Designing a minibinder for the Aquifex aeolicus 5'-3' exonuclease

An aspartate stands out on a loop of this site, carrying its negative charge close to a second aspartate. Elsewhere the site offers a nonpolar helical patch and a long tail of mixed nonpolar and charged residues. The target is the 5'-3' exonuclease domain from Aquifex aeolicus, and the binder is an 80-residue miniprotein.

Target sequence: VEPQKIPDYLALVGDKVDNVPGIEGVGPKTAINILKKYGSVENILKNWEKFQREFPRAKKEDLELSYKLVKLYTDLDIELSEEDLKIKRPD

Starting binder: GFTRREIVRLLRRALDFARELSRREGRPDFNVDFRIRFNGRDVYNYARARRGNYRIWMWDGDRVLEYTADEIDRLERLLQ

The predicted pose of the binder on its target:
């Protein structure tokens, strides 16, 4: 499982604060299972017919919009070197 | 997996990072994804800041945790 895709998770679940609609009927647990199966929103969109058979009420445009909004709001200009911070003494 | 104490420390660290980033960049509103290296593993995080209100998402290996700054403060007090 590739869980580094929290933006993909938010695109599936939705986020009312940022007006991300998400996919109807997809909550936190379902979104995780979807991502374990498909890996990413891009793969879901690439395999939409298979996905829609499993989720017949899903609308492709809702997922496309949701992902675009999440990516738009995620600020990638921030220096990633702070991700090198290490915690060696957790307790 | 992570122990409860490890999760809370990681949540605190993520919140501190988001606050420091806000100050350093002069940006009160933002969304950012980032990783914290912990015991040789990457712990994936996402933060949202809106007018001084912070929310942290964190992958714990099984699910995505979601906590506000106030909730993180409360979790720390319960462990002390």
């Amino acid at each position: 499982v590739e869980p580094q895709k929290i933006p993909d998770y938010l695109a599936l679940v939705g986020d009312k604060v940022d007006n991300v609609p998400g996919i109807e009927g997809v909550g936190p647990k379902t979104a995780i299972n979807i991502l374990k199966k498909y890996g990413s929103v891009e793969n879901i969109l690439k395999n939409w017919e298979k996905f829609q058979r499993e989720f017949p009420r899903a609308k492709k445009e809702d997922l496309e919009l949701s992902y675009k909004l999440v990516k738009l709001y995620t600020d990638l200009d921030i220096e990633l070197s702070e991700e090198d911070l290490k915690i060696k003494r957790p307790d | 997996g992570f122990t409860r104490r490890e999760i809370v420390r990681l949540l605190r660290r993520a919140l501190d990072f988001a606050r420091e980033l806000s100050r350093r960049e002069g940006r009160p509103d933002f969304n950012v994804d980032f990783r914290i290296r912990f015991n040789g593993r990457d712990v994936y995080n996402y933060a949202r800041a809106r007018r001084g209100n912070y929310r942290i998402w964190m992958w714990d290996g099984d699910r995505v945790l979601e906590y506000t700054a106030d909730e993180i403060d409360r979790l720390e007090r319960l462990l002390q």

However plausible they seem, all structures and binding effects here are computed predictions, not measurements. Each variant mutates the best binder so far, called the parent sequence, and is compared with it. Mutations carry forward only where stated.

(1) Problem: Binder Arg13, on the first helix, rests against target Leu85 and Ile87, and binder Phe38, on the first strand, also meets Ile87. What does p.Arg13Asn/p.Phe38Leu do? Solution: It is predicted to impair binding. No reliable binding arrangement emerges. Shrinking both side chains may remove support for the target's tail, but their effects cannot be separated.

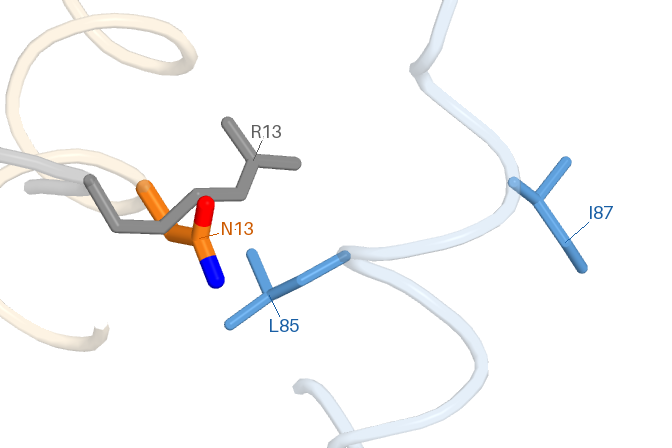
Mutation p.Arg13Asn, with the old side chain in gray, the new one in orange, and target Leu85 and Ile87 in blue. Dashes in these pictures mark polar contacts in a single prediction; the text counts only contacts that most of the models share.

(2) Problem: Binder Arg13 touches target Leu85 and Ile87, while binder loop residue Asn39 has no steady partner. On the binder's sheet, Tyr44 meets target Gln4, and Trp59 meets target Pro3 and Ile32. How does p.Arg13Leu/p.Asn39Asp/p.Tyr44Pro/p.Trp59Met fare? Solution: The modelled interaction gets weaker. Leu13 and Pro44 keep the old partners, and Met59 trades target Ile32 for Ile6. Asp39 forms a salt bridge with target Arg89 but lies near the target's negative Glu82. That repulsion, or the loss of aromatic surface, may contribute.

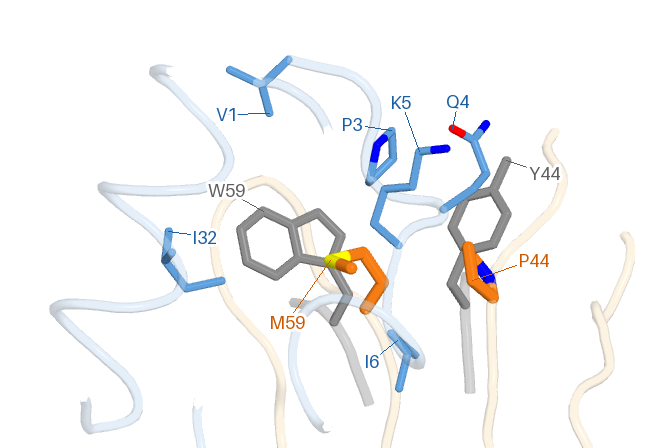
Mutations p.Trp59Met and p.Tyr44Pro, with target Pro3, Gln4, Ile6 and Ile32.

(3) Problem: What happens with p.Tyr44Pro alone, which replaces the second-strand ring lying against target Gln4? Solution: Predicted binding is about the same. Pro44 only grazes target Pro3, Gln4 and Ile6, and the binder shifts, losing salt bridges to target Asp75 and Asp18 but gaining one to Asp84. The tyrosine appears dispensable.

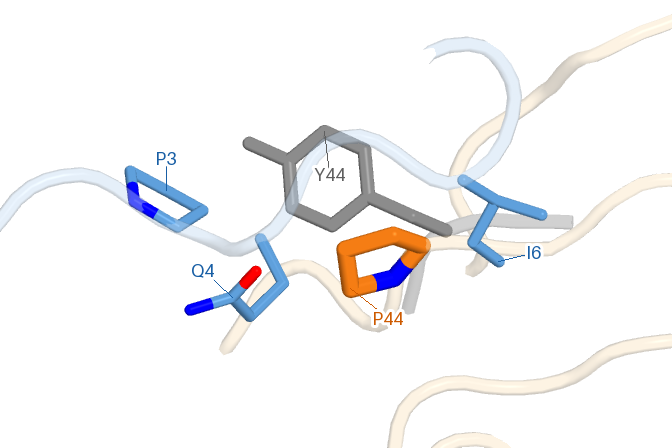
Mutation p.Tyr44Pro, with target Pro3, Gln4 and Ile6.

(4) Problem: Binder Arg13 and Phe38 share target Ile87, binder Trp57 on the third strand covers target Ile6 and Leu10, and binder Leu79 on the second helix has no steady contact. What follows from p.Arg13Asn/p.Phe38Leu/p.Trp57Tyr/p.Leu79Asp? Solution: The combination is expected to hurt. As in variant 1, the binder cannot be placed with confidence. The two shared mutations could suffice to explain this, so we learn little about the others.

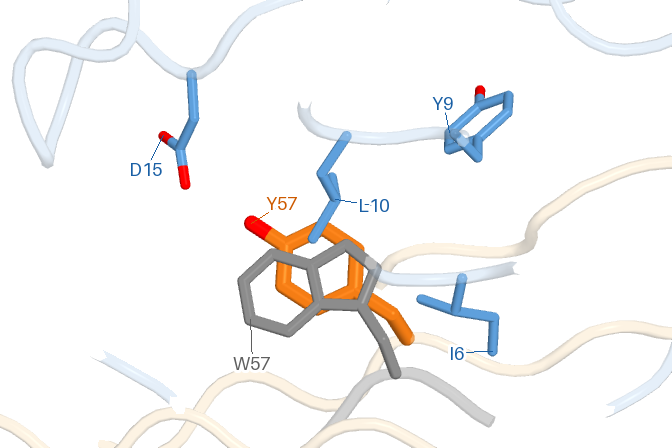
Mutation p.Trp57Tyr, with target Ile6, Tyr9, Leu10 and Asp15.

(5) Problem: In the binder, helical Leu21 brushes target Ile78, first-strand Asp33 skims target Pro7, Thr74 and Leu76, and loop residue Gly61 has no steady partner. Does p.Leu21Val/p.Asp33Asn/p.Gly61Asp matter? Solution: It is predicted to improve binding and becomes the parent sequence. Asn33 settles against target Pro7, while Val21 and Asp61 make only marginal contact. Binder Trp59 also gains target Lys5, Ile6 and Leu35. Removing a charge at position 33 may allow closer packing, though this variant does not isolate it.

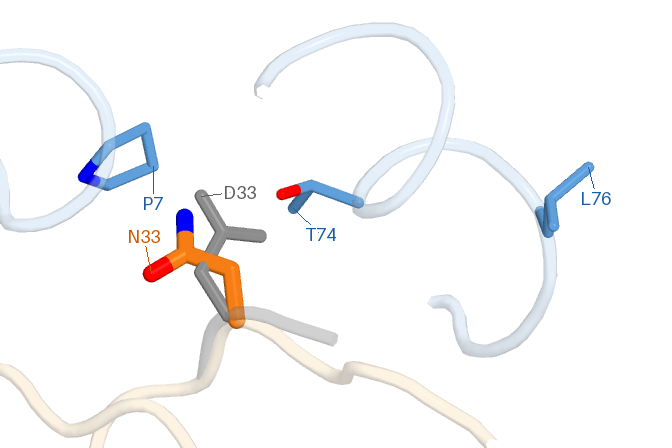
Mutation p.Asp33Asn, with target Pro7, Thr74 and Leu76.

(6) Problem: Binder Arg48, on the second strand, forms a salt bridge with target Asp15 and leans on target Val17. What should we expect of p.Arg48Ile? Solution: This variant is inferior by the score. Ile48 hardly reaches target Asp15 and Asp18, and the salt bridge is gone. A short nonpolar side chain probably has little to offer this acidic loop.

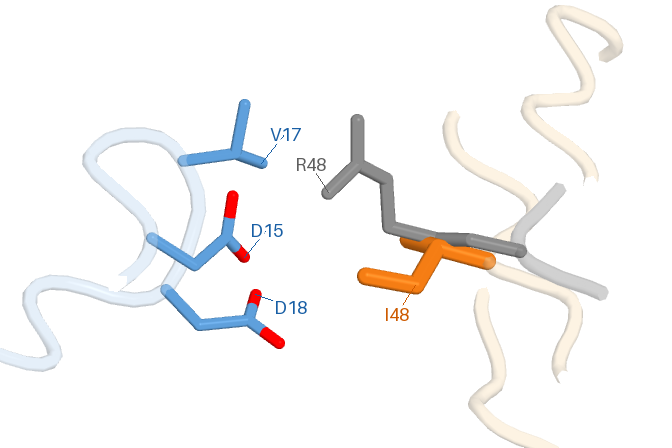
Mutation p.Arg48Ile, with target Asp15, Val17 and Asp18.

(7) Problem: Binder Glu25, on the first helix, and Asn39 lack steady contacts. On the binder's second strand, Asn45 grazes target Ile6, and Arg48 meets target Asp15 and Val17. What comes of p.Glu25Leu/p.Asn39Arg/p.Asn45Met/p.Arg48Lys? Solution: The modelled interaction gets stronger, and all four mutations are kept. Leu25 lies against target Leu76, the Arg39 backbone hydrogen-bonds to target Glu82, and Met45 remains peripheral. Lys48 bridges both target Asp15 and Asp18. Added nonpolar contact and fuller charge pairing are both plausible contributors.

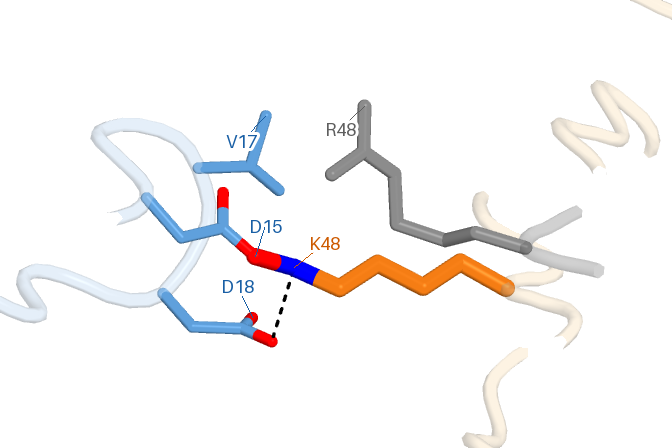
Mutation p.Arg48Lys, with target Asp15, Val17 and Asp18.

(8) Problem: Binder Tyr44 now touches target Pro3 and Gln4. What if p.Tyr44Ala trims it to a methyl group? Solution: The mutation is expected to help slightly and is carried forward. Ala44 contacts target Gln4 and Ile6, suggesting that a small side chain fits comfortably near the start of the target's helix.

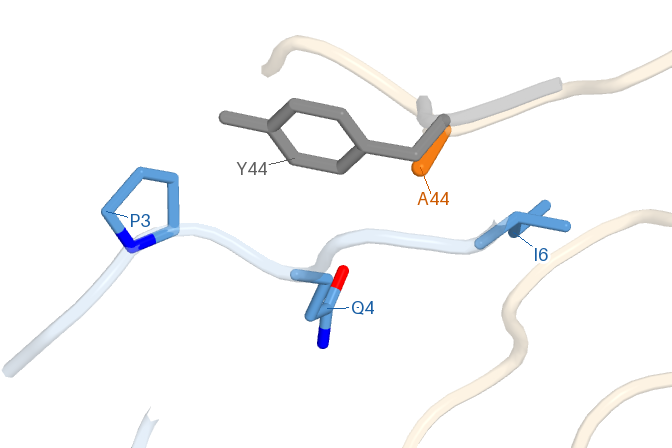
Mutation p.Tyr44Ala, with target Pro3, Gln4 and Ile6.

(9) Problem: On the binder's first strand, Arg35 pairs through its backbone with target Ile78 and Leu80, and Arg37 with Leu80. Binder Arg63, on the fourth strand, brushes target Ile32. How does p.Arg35Leu/p.Arg37Ile/p.Arg63Leu compare? Solution: It is roughly level by the score. The strand moves along the tail, pairing Leu35 with target Lys88 and Ile37 with target Leu85 and Lys86, while Leu63 stays marginal. New contacts may simply offset losses, which include a salt bridge to target Asp75.

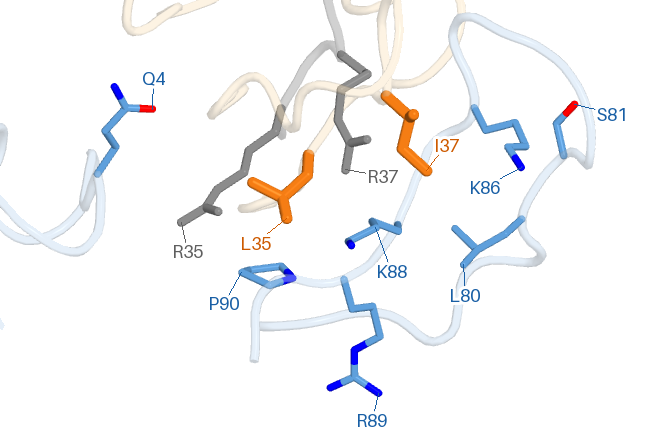
Mutations p.Arg35Leu and p.Arg37Ile, with target Leu80, Ser81, Lys86, Lys88 and Pro90.

(10) Problem: Binder Asn33 touches target Pro7, hydrogen-bonds to target Asp77, and pairs with the backbone of target Leu76 and Ile78. What is the effect of p.Asn33Asp? Solution: Restoring aspartate is predicted to impair binding. The binder shifts, and Asp33 sits near Asp77 without the backbone pairing. Since the two side chains are nearly the same size, charge repulsion is the likely cause, which supports a role for asparagine in variant 5.

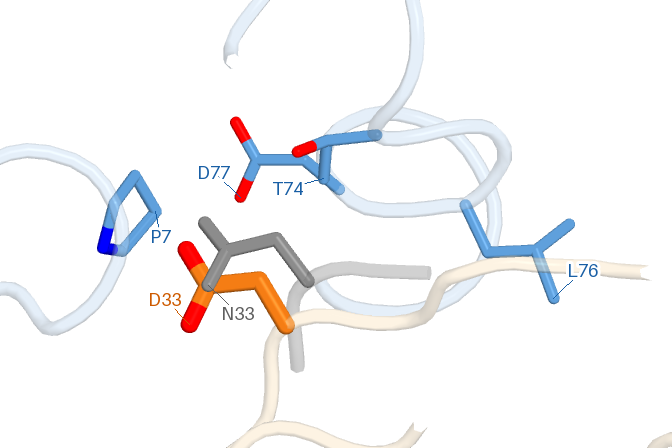
Mutation p.Asn33Asp, with target Pro7, Thr74, Leu76 and Asp77.

(11) Problem: Binder Phe17, on the first helix, nestles among target Ile78, Leu80 and Leu85. What does the larger ring of p.Phe17Trp bring? Solution: The modelled interaction is essentially unchanged. Trp17 keeps the same partners, with some contacts gained and lost elsewhere. This patch seems to accept either aromatic ring without rewarding extra size.

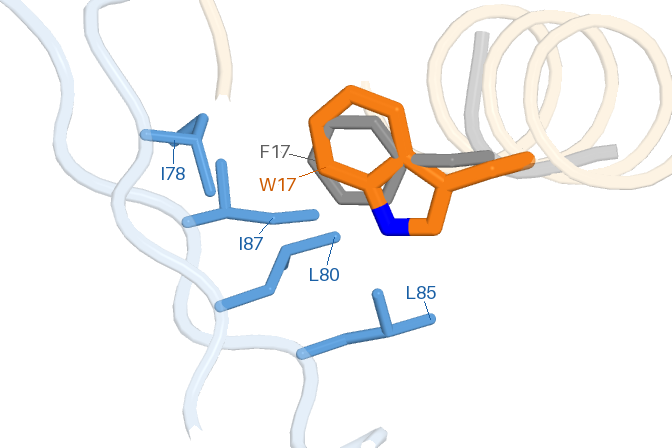
Mutation p.Phe17Trp, with target Ile78, Leu80, Leu85 and Ile87.

(12) Problem: Binder Glu20, on the first helix, has no steady partner, and binder Arg35 pairs with the backbone of target Ile78 and Leu80. What if p.Glu20Arg/p.Arg35Glu reverses both charges? Solution: The variant is superior by the score and becomes the parent sequence. The binder shifts, and Arg20 forms a salt bridge with target Glu82. Glu35 forms another with target Lys88 while pairing with the backbone of target Lys86, and binder Phe17 gains target Ile87. The strand moved similarly in variant 9 without predicted benefit, so complementary charges may be what makes this alignment worthwhile.

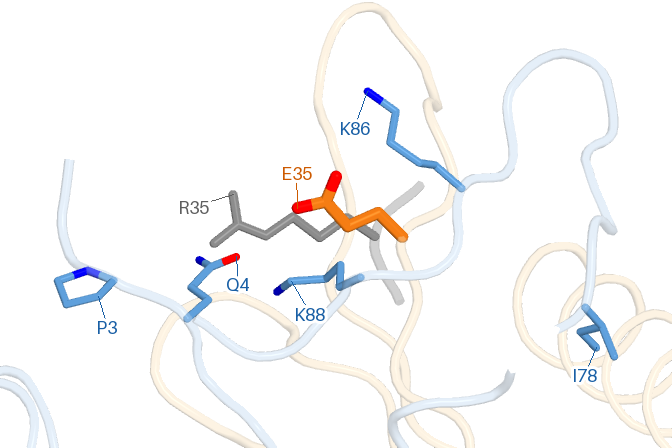
Mutation p.Arg35Glu, with target Ile78, Lys86 and Lys88.

(13) Problem: Binder Arg20 bridges to target Glu82, binder Val21 touches target Leu80, and binder Arg37 pairs with the backbone of target Asp84. Where does p.Arg20Phe/p.Val21Ile/p.Arg37Asn lead? Solution: The modelled interaction gets far weaker. In a shifted complex, Phe20 meets target Lys86 and Ile87, Ile21 meets target Leu76, and Asn37 meets target Glu82. The new packing apparently cannot replace the salt bridge and backbone pairing, though no single mutation can be blamed.

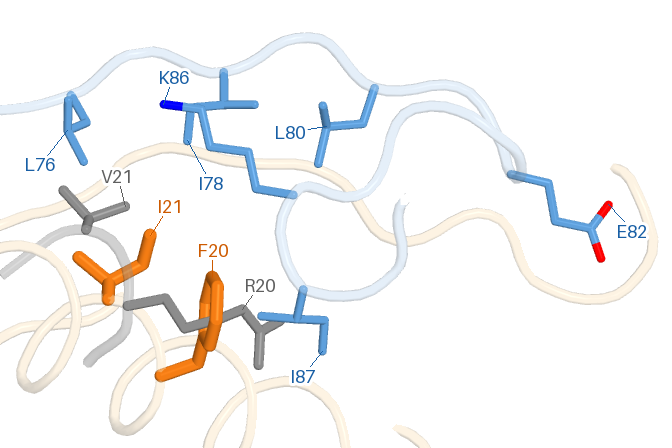
Mutations p.Arg20Phe and p.Val21Ile, with target Leu76, Leu80, Glu82, Lys86 and Ile87.

(14) Problem: Binder Arg20 both lies against target Glu82 and pairs with its charge. What does p.Arg20His do by itself? Solution: It is expected to hurt greatly. His20 finds no steady partner, and the binder shifts, with its Phe17 leaving target Ile87 and its Val21 leaving target Leu80. Histidine is shorter and mostly neutral, so arginine's reach and charge probably help hold the tail in position.

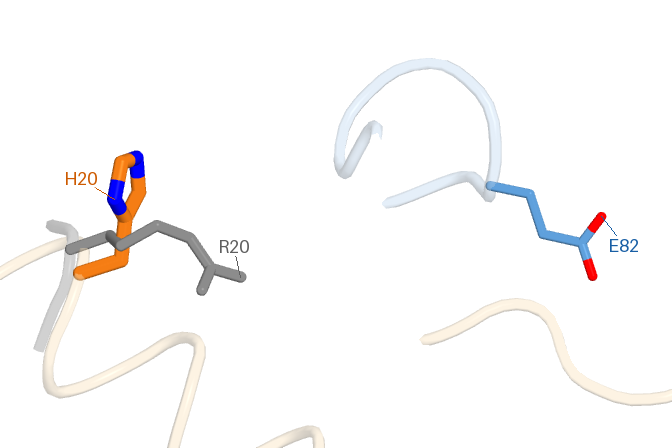
Mutation p.Arg20His, with target Glu82.

(15) Problem: Binder Lys48 bridges target Asp15 and Asp18, and binder Val64, on the fourth strand, rests on target Tyr9. How does p.Lys48His/p.Val64Leu turn out? Solution: By the score, it is far inferior. His48 makes hydrogen bonds to the aspartates in place of salt bridges, and Leu64 leaves Tyr9, only skimming target Ile6. A need for positive charge at position 48 would agree with variant 6, although the leucine may share responsibility.

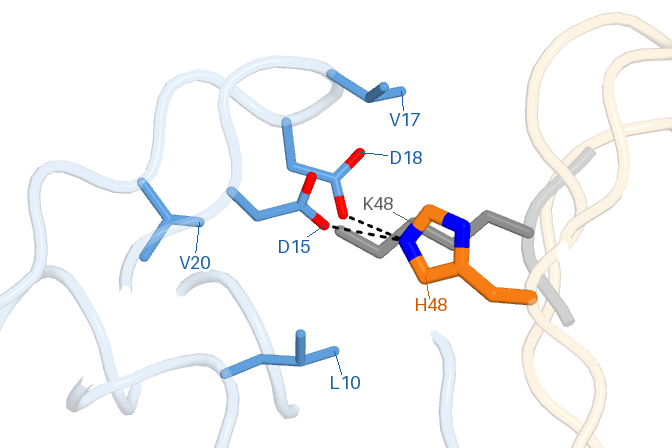
Mutation p.Lys48His, with target Asp15, Val17 and Asp18.

(16) Problem: Binder Glu35 engages target Lys86 and Lys88, while binder Trp59 spreads over target Gln4, Lys5, Ile6 and Ile32. What about p.Glu35Asn/p.Trp59Met? Solution: The pair is predicted to impair binding severely. Asn35 slips back to target Ile78 and Leu80, Met59 reaches only target Pro3 and Gln4, and binder Arg20 loses its bridge to target Glu82. Either the altered strand alignment or the missing broad ring could account for this.

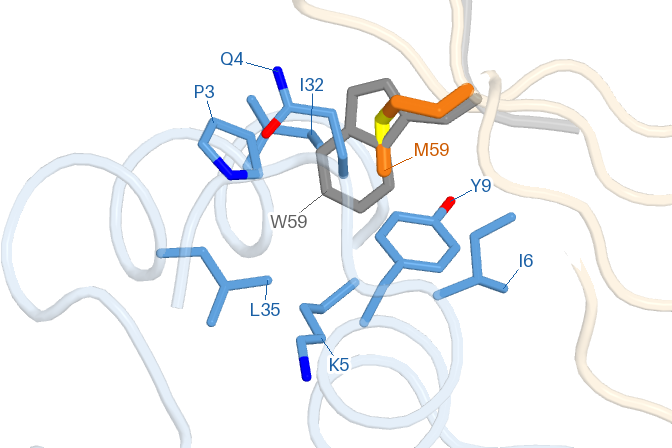
Mutation p.Trp59Met, with target Pro3, Gln4, Lys5, Ile6 and Ile32.

(17) Problem: Binder Phe17 contacts target Leu80, Glu82, Leu85 and Ile87, a helical turn from the bridge between binder Arg20 and Glu82. What results from p.Phe17Ile/p.Arg20His? Solution: The modelled interaction becomes much weaker. The binder moves, Ile17 retains only Ile87, and His20 has no lasting contact. Histidine alone caused a large predicted loss, so any additional cost of isoleucine is uncertain.

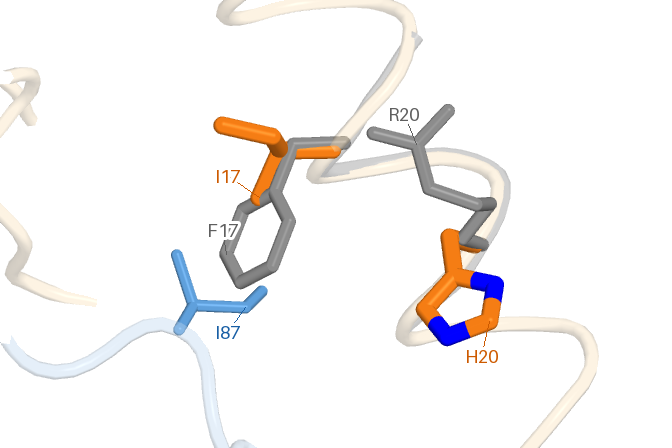
Mutations p.Phe17Ile and p.Arg20His, with target Ile87 and the old binder laid onto the new pose.

(18) Problem: Binder Arg37 pairs with the backbone of target Asp84, and binder Val64 touches target Tyr9. Binder Arg55, on the third strand, bridges to target Asp15 and meets target Val17. How does p.Arg37Lys/p.Arg55Asp/p.Val64Trp perform? Solution: It is expected to hurt badly. No dependable arrangement is found, so contacts cannot explain the result. Placing an acid near Asp15 and crowding Tyr9 are both possible causes.

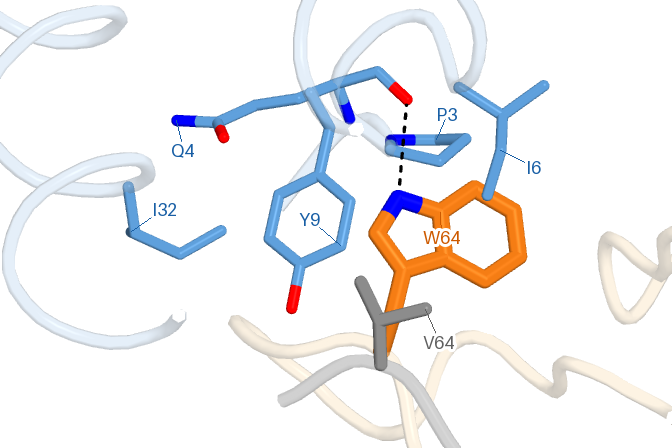
Mutation p.Val64Trp, with target Ile6, Tyr9 and Ile32.

(19) Problem: Binder Trp57 covers target Ile6 and Leu10. What happens when p.Trp57Tyr is made alone? Solution: It is predicted to improve binding and is kept. Tyr57 has the same partners, while binder Asn31 regains a hydrogen bond to target Asp18, binder Asn33 reaches target Thr74, and binder Trp59 reaches target Leu35. The smaller ring may let the sheet settle more closely. Variant 4 included this mutation too, a reminder that a group's outcome need not apply to each member.

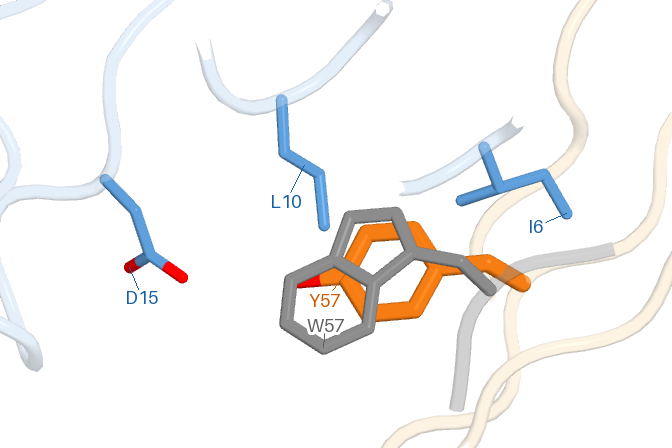
Mutation p.Trp57Tyr, with target Ile6, Leu10 and Asp15.

Variant 19 is the best design overall. It is far superior to the start by the score, has a confidently predicted interface, and combines the mutations of variants 5, 7, 8, 12 and 19.

Final binder: GFTRREIVRLLRRALDFARRVSRRLGRPDFNVNFEIRFRGRDVAMYAKARRGNYRIYMWDDDRVLEYTADEIDRLERLLQ

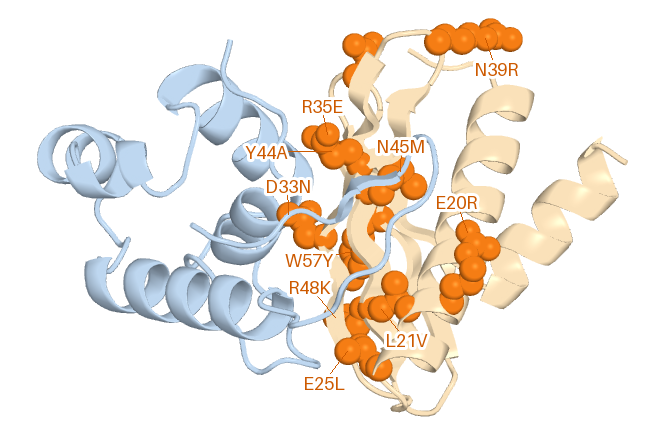
The final complex, with the target in pale blue, the binder in pale orange, and side chains that differ from the start as orange spheres.

What, then, does this target want from a binder? Along its tail, the predictions favor a partner strand, with binder Asn33, Glu35 and Arg37 pairing with the backbone of target Lys88, Lys86 and Asp84. They favor a long, positive side chain at binder position 20 facing target Glu82 and, less directly shown, an acid at position 35 facing Lys88. An aromatic ring at binder position 17 and aliphatic side chains at 21 and 25 cover the tail's leucines and isoleucines.

At the target's Asp15 and Asp18, the predictions favor positive charge, supplied by binder Lys48 with Arg50 alongside. On the helical patch around target Ile6 and Leu10, they favor aromatic residues of suitable size: binder Tyr57, accompanied by the unchanged Tyr46 and Trp59, with small Ala44 and Val64 nearby.

The predictions argue against an acid at binder position 33, removing the positive charge at 20 or 48, and shrinking 13 and 38 together. Methionine at binder position 59 and larger residues at 64 also look unpromising, although they are tried only alongside other mutations.